Nanobody design against the Mu-like prophage FluMu N-terminal domain-containing protein

The binder covers an exposed strand of the target, the helix beside it and the acidic stretch that follows, a surface of glutamates interspersed with small hydrophobic side chains. All structures and binding effects here are computed predictions, with no experimental measurements behind them.

Target sequence: MHLIYTTRRRGFEPGRQYRNPRFFAGADKAATSVTVEGHHPDVVAAYEAAGIEVEVIGAEEPRPDDAESDERARRAELMDAIEQTTGKRPGANTKTETLEQRMAEIESSSQAEDGQE

Starting nanobody: QVQLQESGGGLVQAGGSLRLSCAASEHIPGLNAMGWFRQAPGKEREFVAAIRWKGGTKYYADSVKGRFTISRDNAKRTQYLQMSSLKPEDTAVYYCAAQVGIPYPYSPGYYDYWGQGTQVTVSS

Structure prediction before any mutation:
């Protein structure tokens, strides 16, 4: 049985089973797979924990609010800036400290007023 | 050294299909997800699809729902993107990416390893 969790108001296909995630009360163990439309992390987590296959469509989740997420967001900004300036994206194993140093060196070089790098 | 190798890009007529593949050269410790992003000239790199490596949960951008299917073969360290019903708007360089750490599939900044990209061109 395939279930579709959605708040859509139209475009329903005959023979498909739709559920409203607003009234979610736990994974349905009779399901073999589920599709989740939009951001409904409680539904996704429940079916993952049940070992049921999950697809998520069109969910732009809010960015996680923990320190590791902040670190990753900061790294992404540094990598993007370096790539845009140098034409090459830094390697994934580059430490954040190194990315910060590279960006500082780029900024100093572009100003050309301080020869320290 | 982890390297991601894309293949399967090319030129196709609108309504056609392509299958992209991406293999990791070696095991990636802590791998949470692999995914696909695309970038058209003058635009930002945008999320297309991702798959959680252990649980197999699949994520799709709304723009590709019902047309693209992501899958994986853990034994081959390979992910696949089956693209169907292609449109000229799908024309872009498609990038394979791998994520370690925080499982947030939608932003390029949360992916640690990147392929070189493969061109997909959809003619009208």
């Amino acid at each position: 049985m395939h279930l579709i969790y959605t708040t859509r108001r139209r475009g329903f296909e005959p023979g498909r089973q739709y559920r409203n995630p607003r009234f979610f009360a736990g994974a349905d163990k009779a399901a073999t797979s589920v599709t989740v439309e939009g951001h409904h992390p409680d539904v996704v987590a429940a079916y993952e924990a049940a070992g049921i296959e999950v697809e998520v469509i069109g969910a732009e989740e809010p960015r996680p609010d923990d320190a590791e997420s902040d670190e990753r967001a900061r790294r992404a900004e540094l990598m993007d800036a370096i790539e845009q300036t140098t034409g090459k994206r830094p390697g994934a194993n580059t430490k954040t400290e190194t990315l910060e140093q590279r960006m500082a060196e780029i900024e100093s070089s572009s100003q050309a007023e301080d020869g320290q790098e | 050294q982890v390297q991601l190798q894309e293949s399967g890009g090319g030129l196709v007529q609108a309504g056609g299909s392509l299958r992209l593949s991406c293999a990791a050269s070696e095991h990636i410790p802590g791998l949470n997800a692999m995914g696909w992003f695309r970038q058209a000239p003058g635009k930002e790199r945008e999320f297309v699809a991702a798959i959680r490596w252990k649980g197999g949960t699949k994520y799709y951008a709304d723009s590709v729902k019902g047309r693209f299917t992501i899958s994986r073969d853990n034994a081959k360290r390979t992910q696949y993107l089956q693209m169907s019903s292609l449109k000229p708007e799908d024309t872009a360089v498609y990038y394979c990416a791998a994520q370690v750490g925080i499982p947030y599939p939608y932003s390029p900044g949360y992916y640690d390893y990147w392929g070189q990209g493969t061109q997909v061109t959809v003619s009208s």

Numbering is sequential along each chain, not an antibody scheme. Residues belong to the binder unless identified as the target's.

The first variant is Lys58→Arg in CDR2. The lysine forms a salt bridge with target Glu53, rests against target Glu55 and makes backbone hydrogen bonds with target Val54 and Val56. Predicted binding is steady. The pose shifts, but arginine keeps the bridge and backbone bonds, losing the Glu55 contact. The starting design stays.

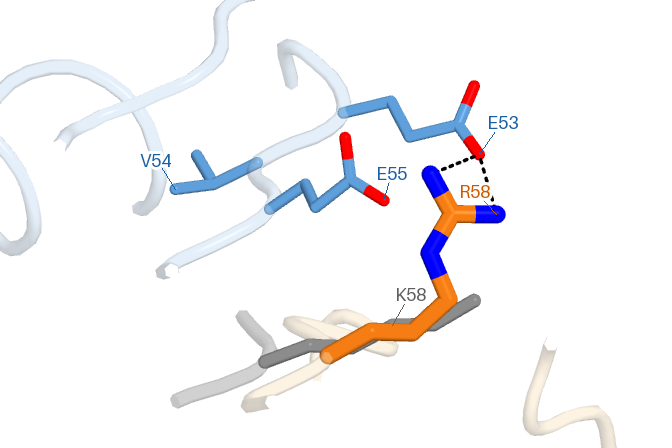
Lys58→Arg beside target Glu53, Val54 and Glu55, with the old side chain gray, the new one orange and target residues blue. Throughout, dashed lines are the polar contacts of just the one model drawn; the description keeps to bonds found in a majority of the models.

Arg52→Lys changes a CDR2 residue that forms a salt bridge with Glu48 on the target's helix. The predicted affinity exceeds that of the starting design. Lysine keeps the bridge, and Tyr104 gains contact with target Pro62. The smaller charged group may fit more easily here. This becomes the best design so far.

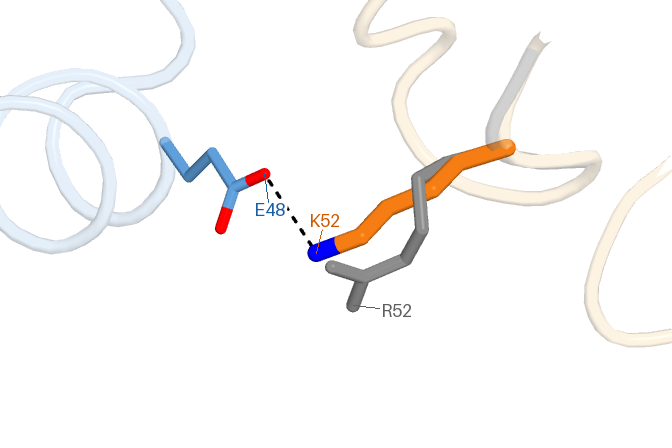
Arg52→Lys beside target Glu48.

Consider Ile102→Glu/Pro103→Gly in CDR3. The isoleucine lies against target Pro64 and Glu68, while the proline has no lasting contact. The pair is predicted to help binding and is carried forward. Neither new residue holds the target, but the pose shifts: Tyr104 and Tyr106 engage target His39, and Asp62 gains a backbone hydrogen bond to target Glu60. Tyr104 leaves target Pro62, and Lys65 loses both a salt bridge with target Glu37 and an unfavorable approach to target Arg8. The loop may settle differently, though neither mutation can be credited alone.

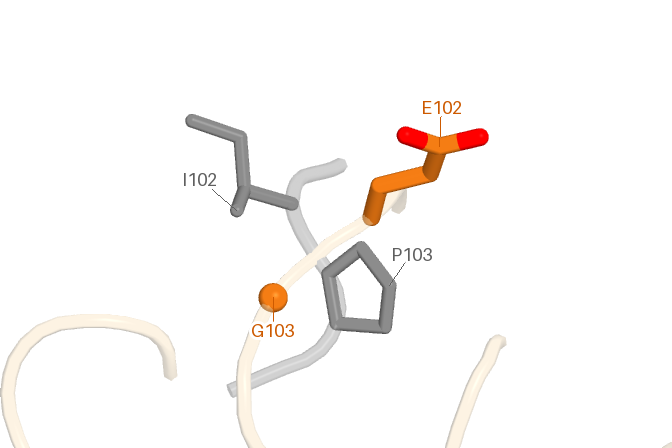
Ile102→Glu/Pro103→Gly, with the old binder laid onto the new pose and no target residue close enough to draw.

Lys58→Trp replaces a residue that now holds target Val54 and Val56 only through its backbone. The variant is predicted to bind far worse. No reliable pose emerges; the bulky ring may obstruct pairing with the target's strand.

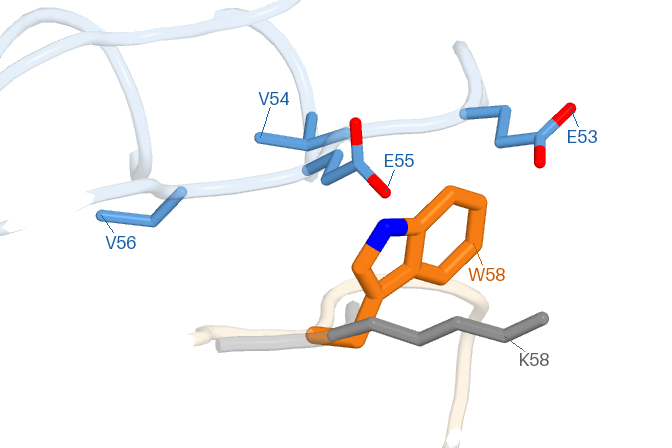
Lys58→Trp laid onto the earlier pose, beside target Glu53 through Val56.

Lys58→His/Tyr59→Ala alters the same position and its neighbor, a tyrosine resting on target Val56. Predicted binding is much lower. The complex cannot be placed with confidence, and either the lost charge or the lost ring could contribute.

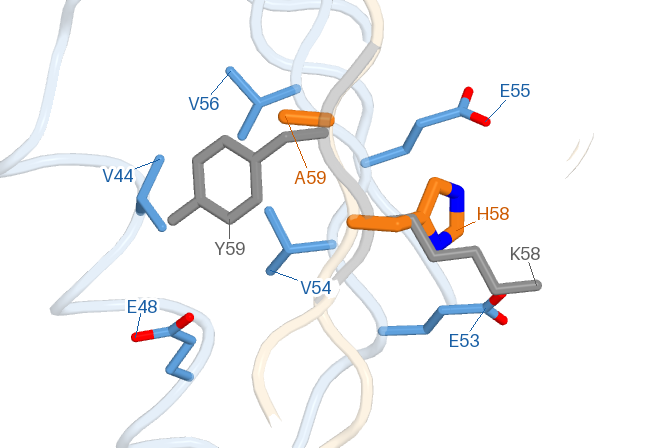
Lys58→His/Tyr59→Ala laid onto the earlier pose, near target Val44, Glu48 and Glu53 through Val56.

Lys58→Trp/Tyr106→Ile combines a change at the backbone pairing with one in CDR3, where Tyr106 hydrogen-bonds to target His39 and lies against it and target Ala59 and Glu60. The modelled affinity falls far below that of the best design so far. The pose is uncertain, as with Trp58 alone, so this says little about isoleucine.

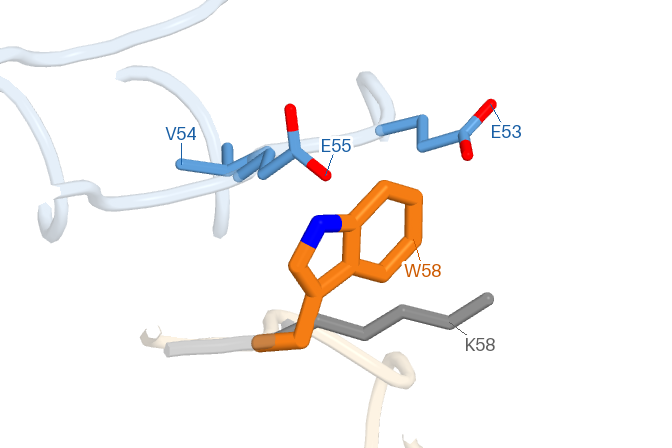
Lys58→Trp laid onto the earlier pose, beside target Glu53, Val54 and Glu55.

Take Tyr59→Val, at the residue resting on target Val56. It is predicted to hurt binding greatly. No dependable pose is found. Valine is hydrophobic too, so the ring's size and reach probably matter.

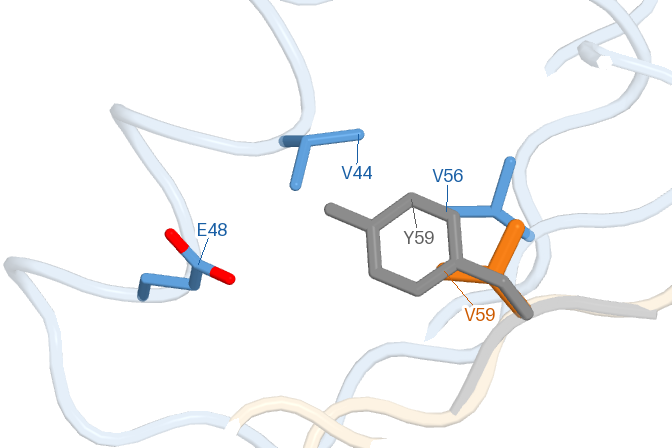
Tyr59→Val laid onto the earlier pose, near target Val44, Glu48 and Val56.

Tyr104→His changes the other CDR3 ring lying against target His39. The variant is predicted to bind worse. Histidine makes no lasting contact and the pose shifts, breaking the bonds from Lys52 to target Glu48, Asp62 to target Glu60 and Tyr106 to target His39. Lys65 also nears the like-charged target Arg8. A smaller, more polar ring seems unable to anchor the loop.

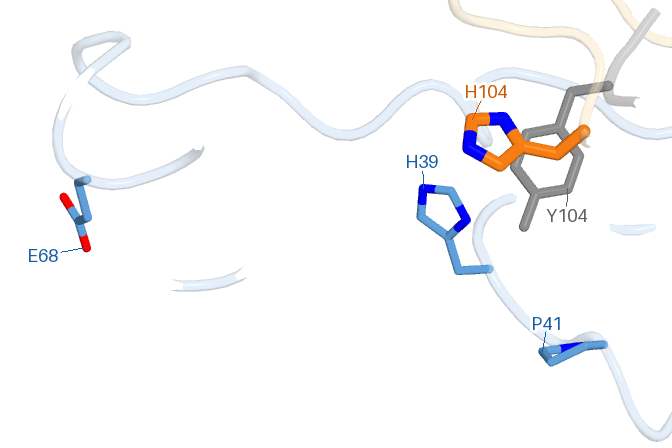
Tyr104→His with target His39, Pro41 and Glu68.

Thr57→Ser/Tyr106→Trp changes the CDR2 threonine that hydrogen-bonds to target Glu48 and touches target Val54, along with the tyrosine on target His39, Ala59 and Glu60. Computed binding is lower. Serine keeps its hydrogen bond but leans on Glu48 instead of Val54, while tryptophan keeps the packing without the His39 bond. Either loss could matter, and a renewed salt bridge from Lys58 to target Glu53 does not compensate.

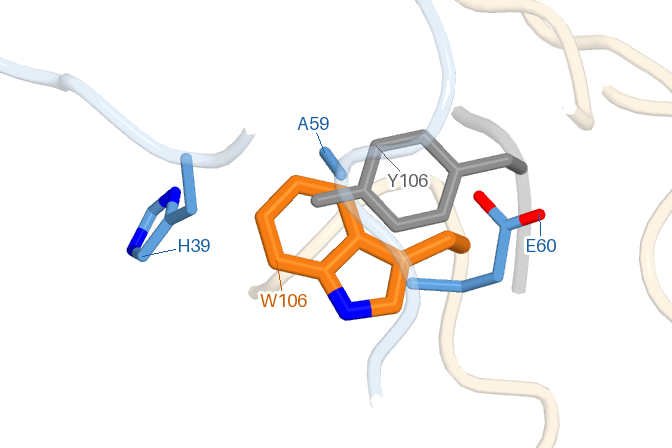
Tyr106→Trp beside target His39, Ala59 and Glu60.

Leu31→Ile/Tyr106→Phe pairs a CDR1 position that has no lasting target contact with the tyrosine bonded to target His39. The predicted affinity trails that of the best design so far by a wide margin. In a shifted pose, phenylalanine lies on target Val56 and Ala59, away from His39, and Asp62 loses target Glu60. The missing hydroxyl is a plausible cause, although Ile31, still out of contact, could act indirectly.

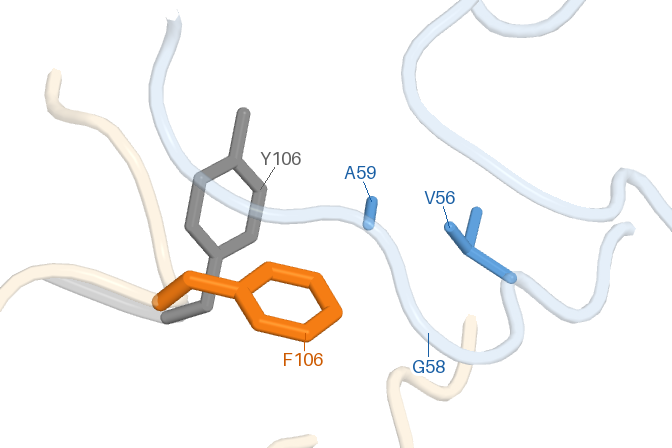
Tyr106→Phe with the old binder laid onto the new pose, near target Val56, Gly58 and Ala59.

Next is Tyr59→Thr/Tyr104→Val, replacing the rings on target Val56 and His39, respectively. The pair is predicted to weaken binding sharply. Threonine still touches Val56, but valine finds no stable partner and the pose moves. Both are probably too short to replace a tyrosine.

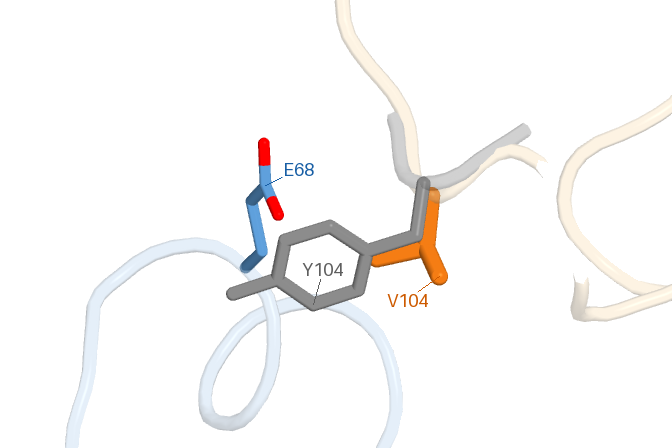
Tyr104→Val with the old binder laid onto the new pose, near target Glu68.

Tyr59→Thr/Tyr106→Ile replaces the ring on target Val56 and the one hydrogen-bonded to target His39. The variant is expected to bind much worse. Threonine keeps Val56 as the pose shifts, while isoleucine lies along target Ala59, Glu60 and Glu61 without reaching His39. Tyr60 gains target Ile57, and Asp62 loses target Glu60. Small side chains appear to be poor substitutes even when they make contact.

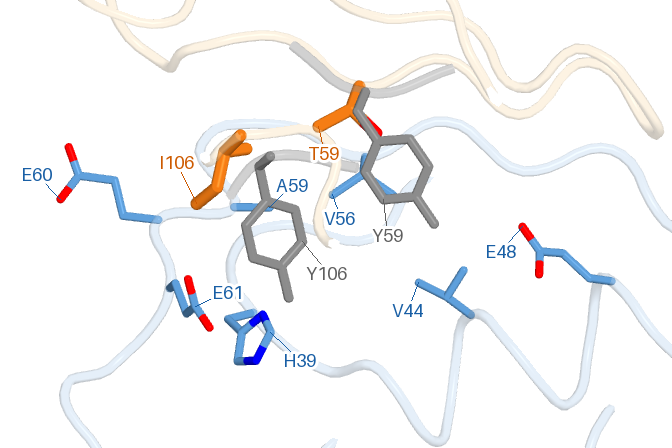
Tyr59→Thr/Tyr106→Ile near target His39, Val56 and Ala59 through Glu61.

Thr57→Leu changes the residue that bonds to target Glu48 and touches target Val54. Predicted binding is far lower. The model settles on no trustworthy pose. Leucine lacks the hydroxyl and probably crowds the space between the target's helix and strand.

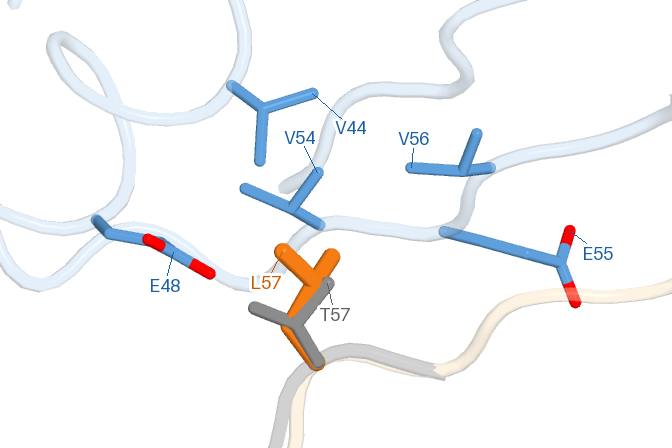
Thr57→Leu laid onto the earlier pose, near target Val44, Glu48 and Val54 through Val56.

Lys52→Arg/Tyr59→Thr alters the salt bridge to target Glu48 and the ring on target Val56. The computed affinity falls well short of that of the best design so far. No convincing pose results. Both mutations are suspect, since arginine was less favored earlier and every Tyr59 replacement has accompanied a large predicted loss.

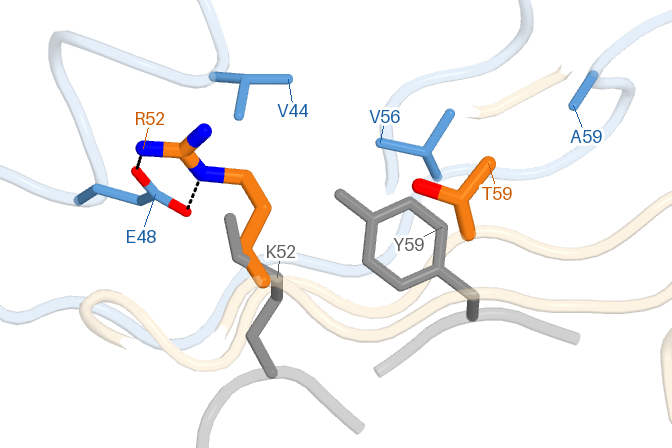
Lys52→Arg/Tyr59→Thr near target Val44, Glu48, Val56 and Ala59.

Consider Tyr106→Lys, at the ring contacting target His39, Ala59 and Glu60. It is predicted to hurt binding severely. The pose shifts, and lysine only hydrogen-bonds to the backbone of target Gly58. Asp62 loses target Glu60, Tyr60 gains target Ile57, and Lys65 returns to target Glu37 and Arg8. Positive charge apparently cannot replace the ring, even near glutamates.

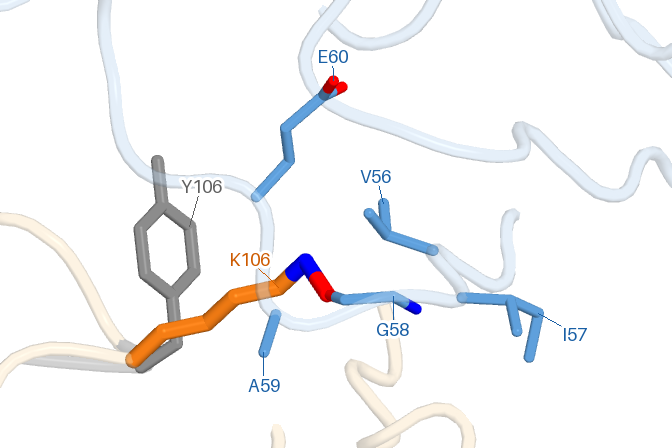
Tyr106→Lys with the old binder laid onto the new pose, beside target Val56 through Glu60.

Tyr106→Glu puts the opposite charge in place of that ring on target His39, Ala59 and Glu60. This variant is predicted to bind far worse. Glutamate touches only Ala59, and the pose shifts with the same changes at Tyr60, Asp62 and Lys65. That both charges fare poorly suggests the loss of tyrosine is the main problem.

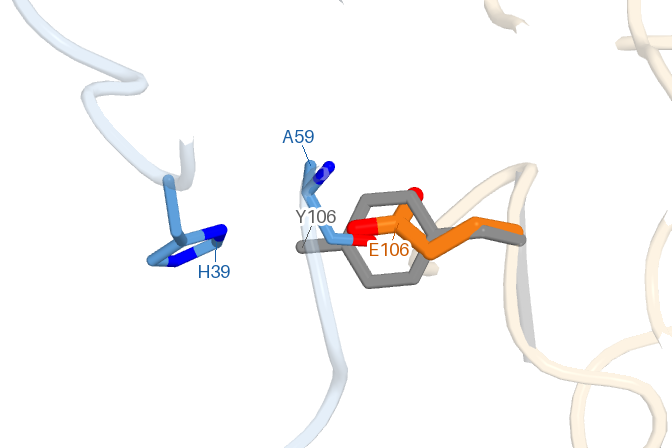
Tyr106→Glu with the old binder laid onto the new pose, near target His39 and Ala59.

Ser107→Thr changes a CDR3 residue with no lasting target contact. Predicted binding is higher. Thr107 and Tyr110 now hydrogen-bond to target Glu61, Tyr104 rests against it, and Tyr60 gains target Ile57, though Asp62 loses target Glu60. Threonine's extra methyl may orient the hydroxyl and steady the loop. This becomes the best design so far.

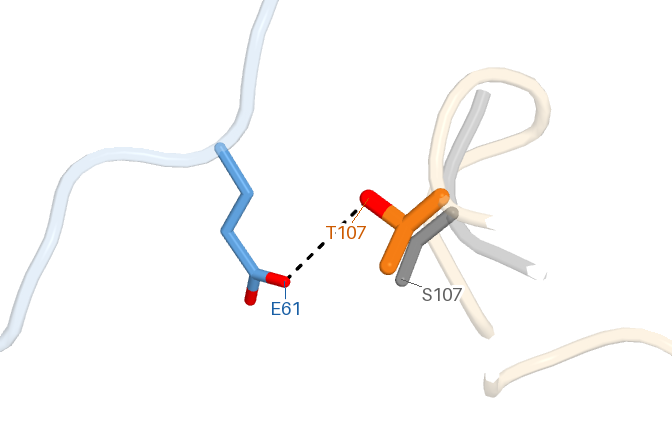
Ser107→Thr beside target Glu61.

Lys58→Arg is tried on this background, where the lysine's backbone pairs with target Val54 and Val56. The predicted affinity roughly equals that of the best design so far. Arginine keeps the pairing and adds a salt bridge to target Glu53, while Tyr106 gains target Glu61. The bridge may be too exposed to add much, and lysine stays.

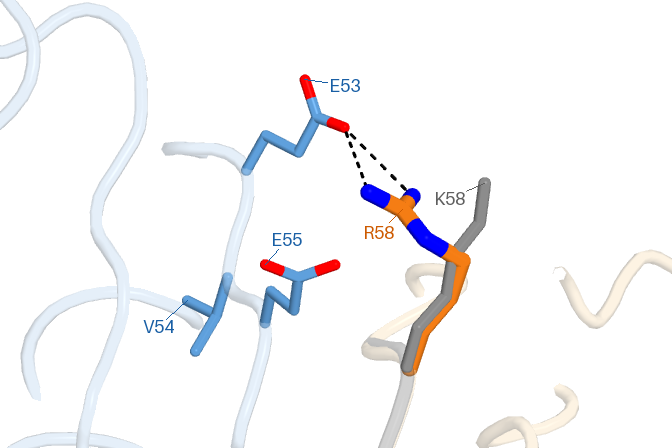
Lys58→Arg beside target Glu53, Val54 and Glu55.

The best design overall carries Arg52→Lys/Ile102→Glu/Pro103→Gly/Ser107→Thr. It is predicted to bind far better than the start, with a confidently modelled interface.

Final sequence: QVQLQESGGGLVQAGGSLRLSCAASEHIPGLNAMGWFRQAPGKEREFVAAIKWKGGTKYYADSVKGRFTISRDNAKRTQYLQMSSLKPEDTAVYYCAAQVGEGYPYTPGYYDYWGQGTQVTVSS

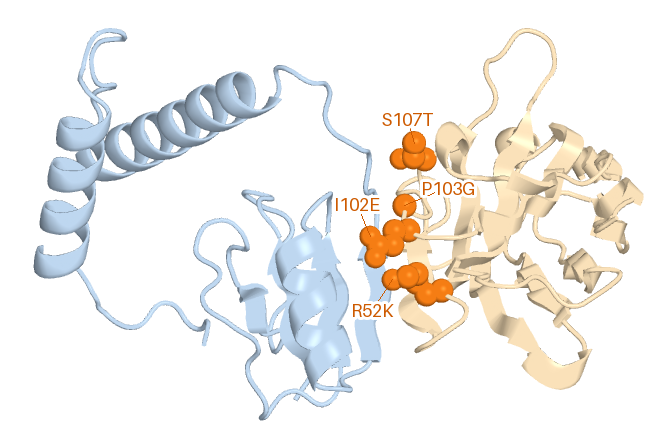
The final complex, with the target pale blue, the binder pale orange and side chains that differ from the start as orange spheres.

The predictions favor a binder that pairs with the target's exposed strand, through the backbones of Lys58 and Tyr60, and surrounds that pairing with fitting side chains. Position 58 accepts lysine or arginine, and position 59 favors tyrosine over target Val56. Target Glu48 is best served by lysine at 52 and a small hydroxyl-bearing residue, threonine, at 57. In CDR3, the predictions favor tyrosines at 104 and 106 against target His39, threonine at 107 joining Tyr110 on target Glu61, and the Glu102/Gly103 pair, which makes no direct contact. They argue against leucine at 57, tryptophan at 58, smaller side chains at 59 or 104, and either charge at 106. On this acidic surface, shape and well-placed hydroxyls appear to count for more than extra salt bridges.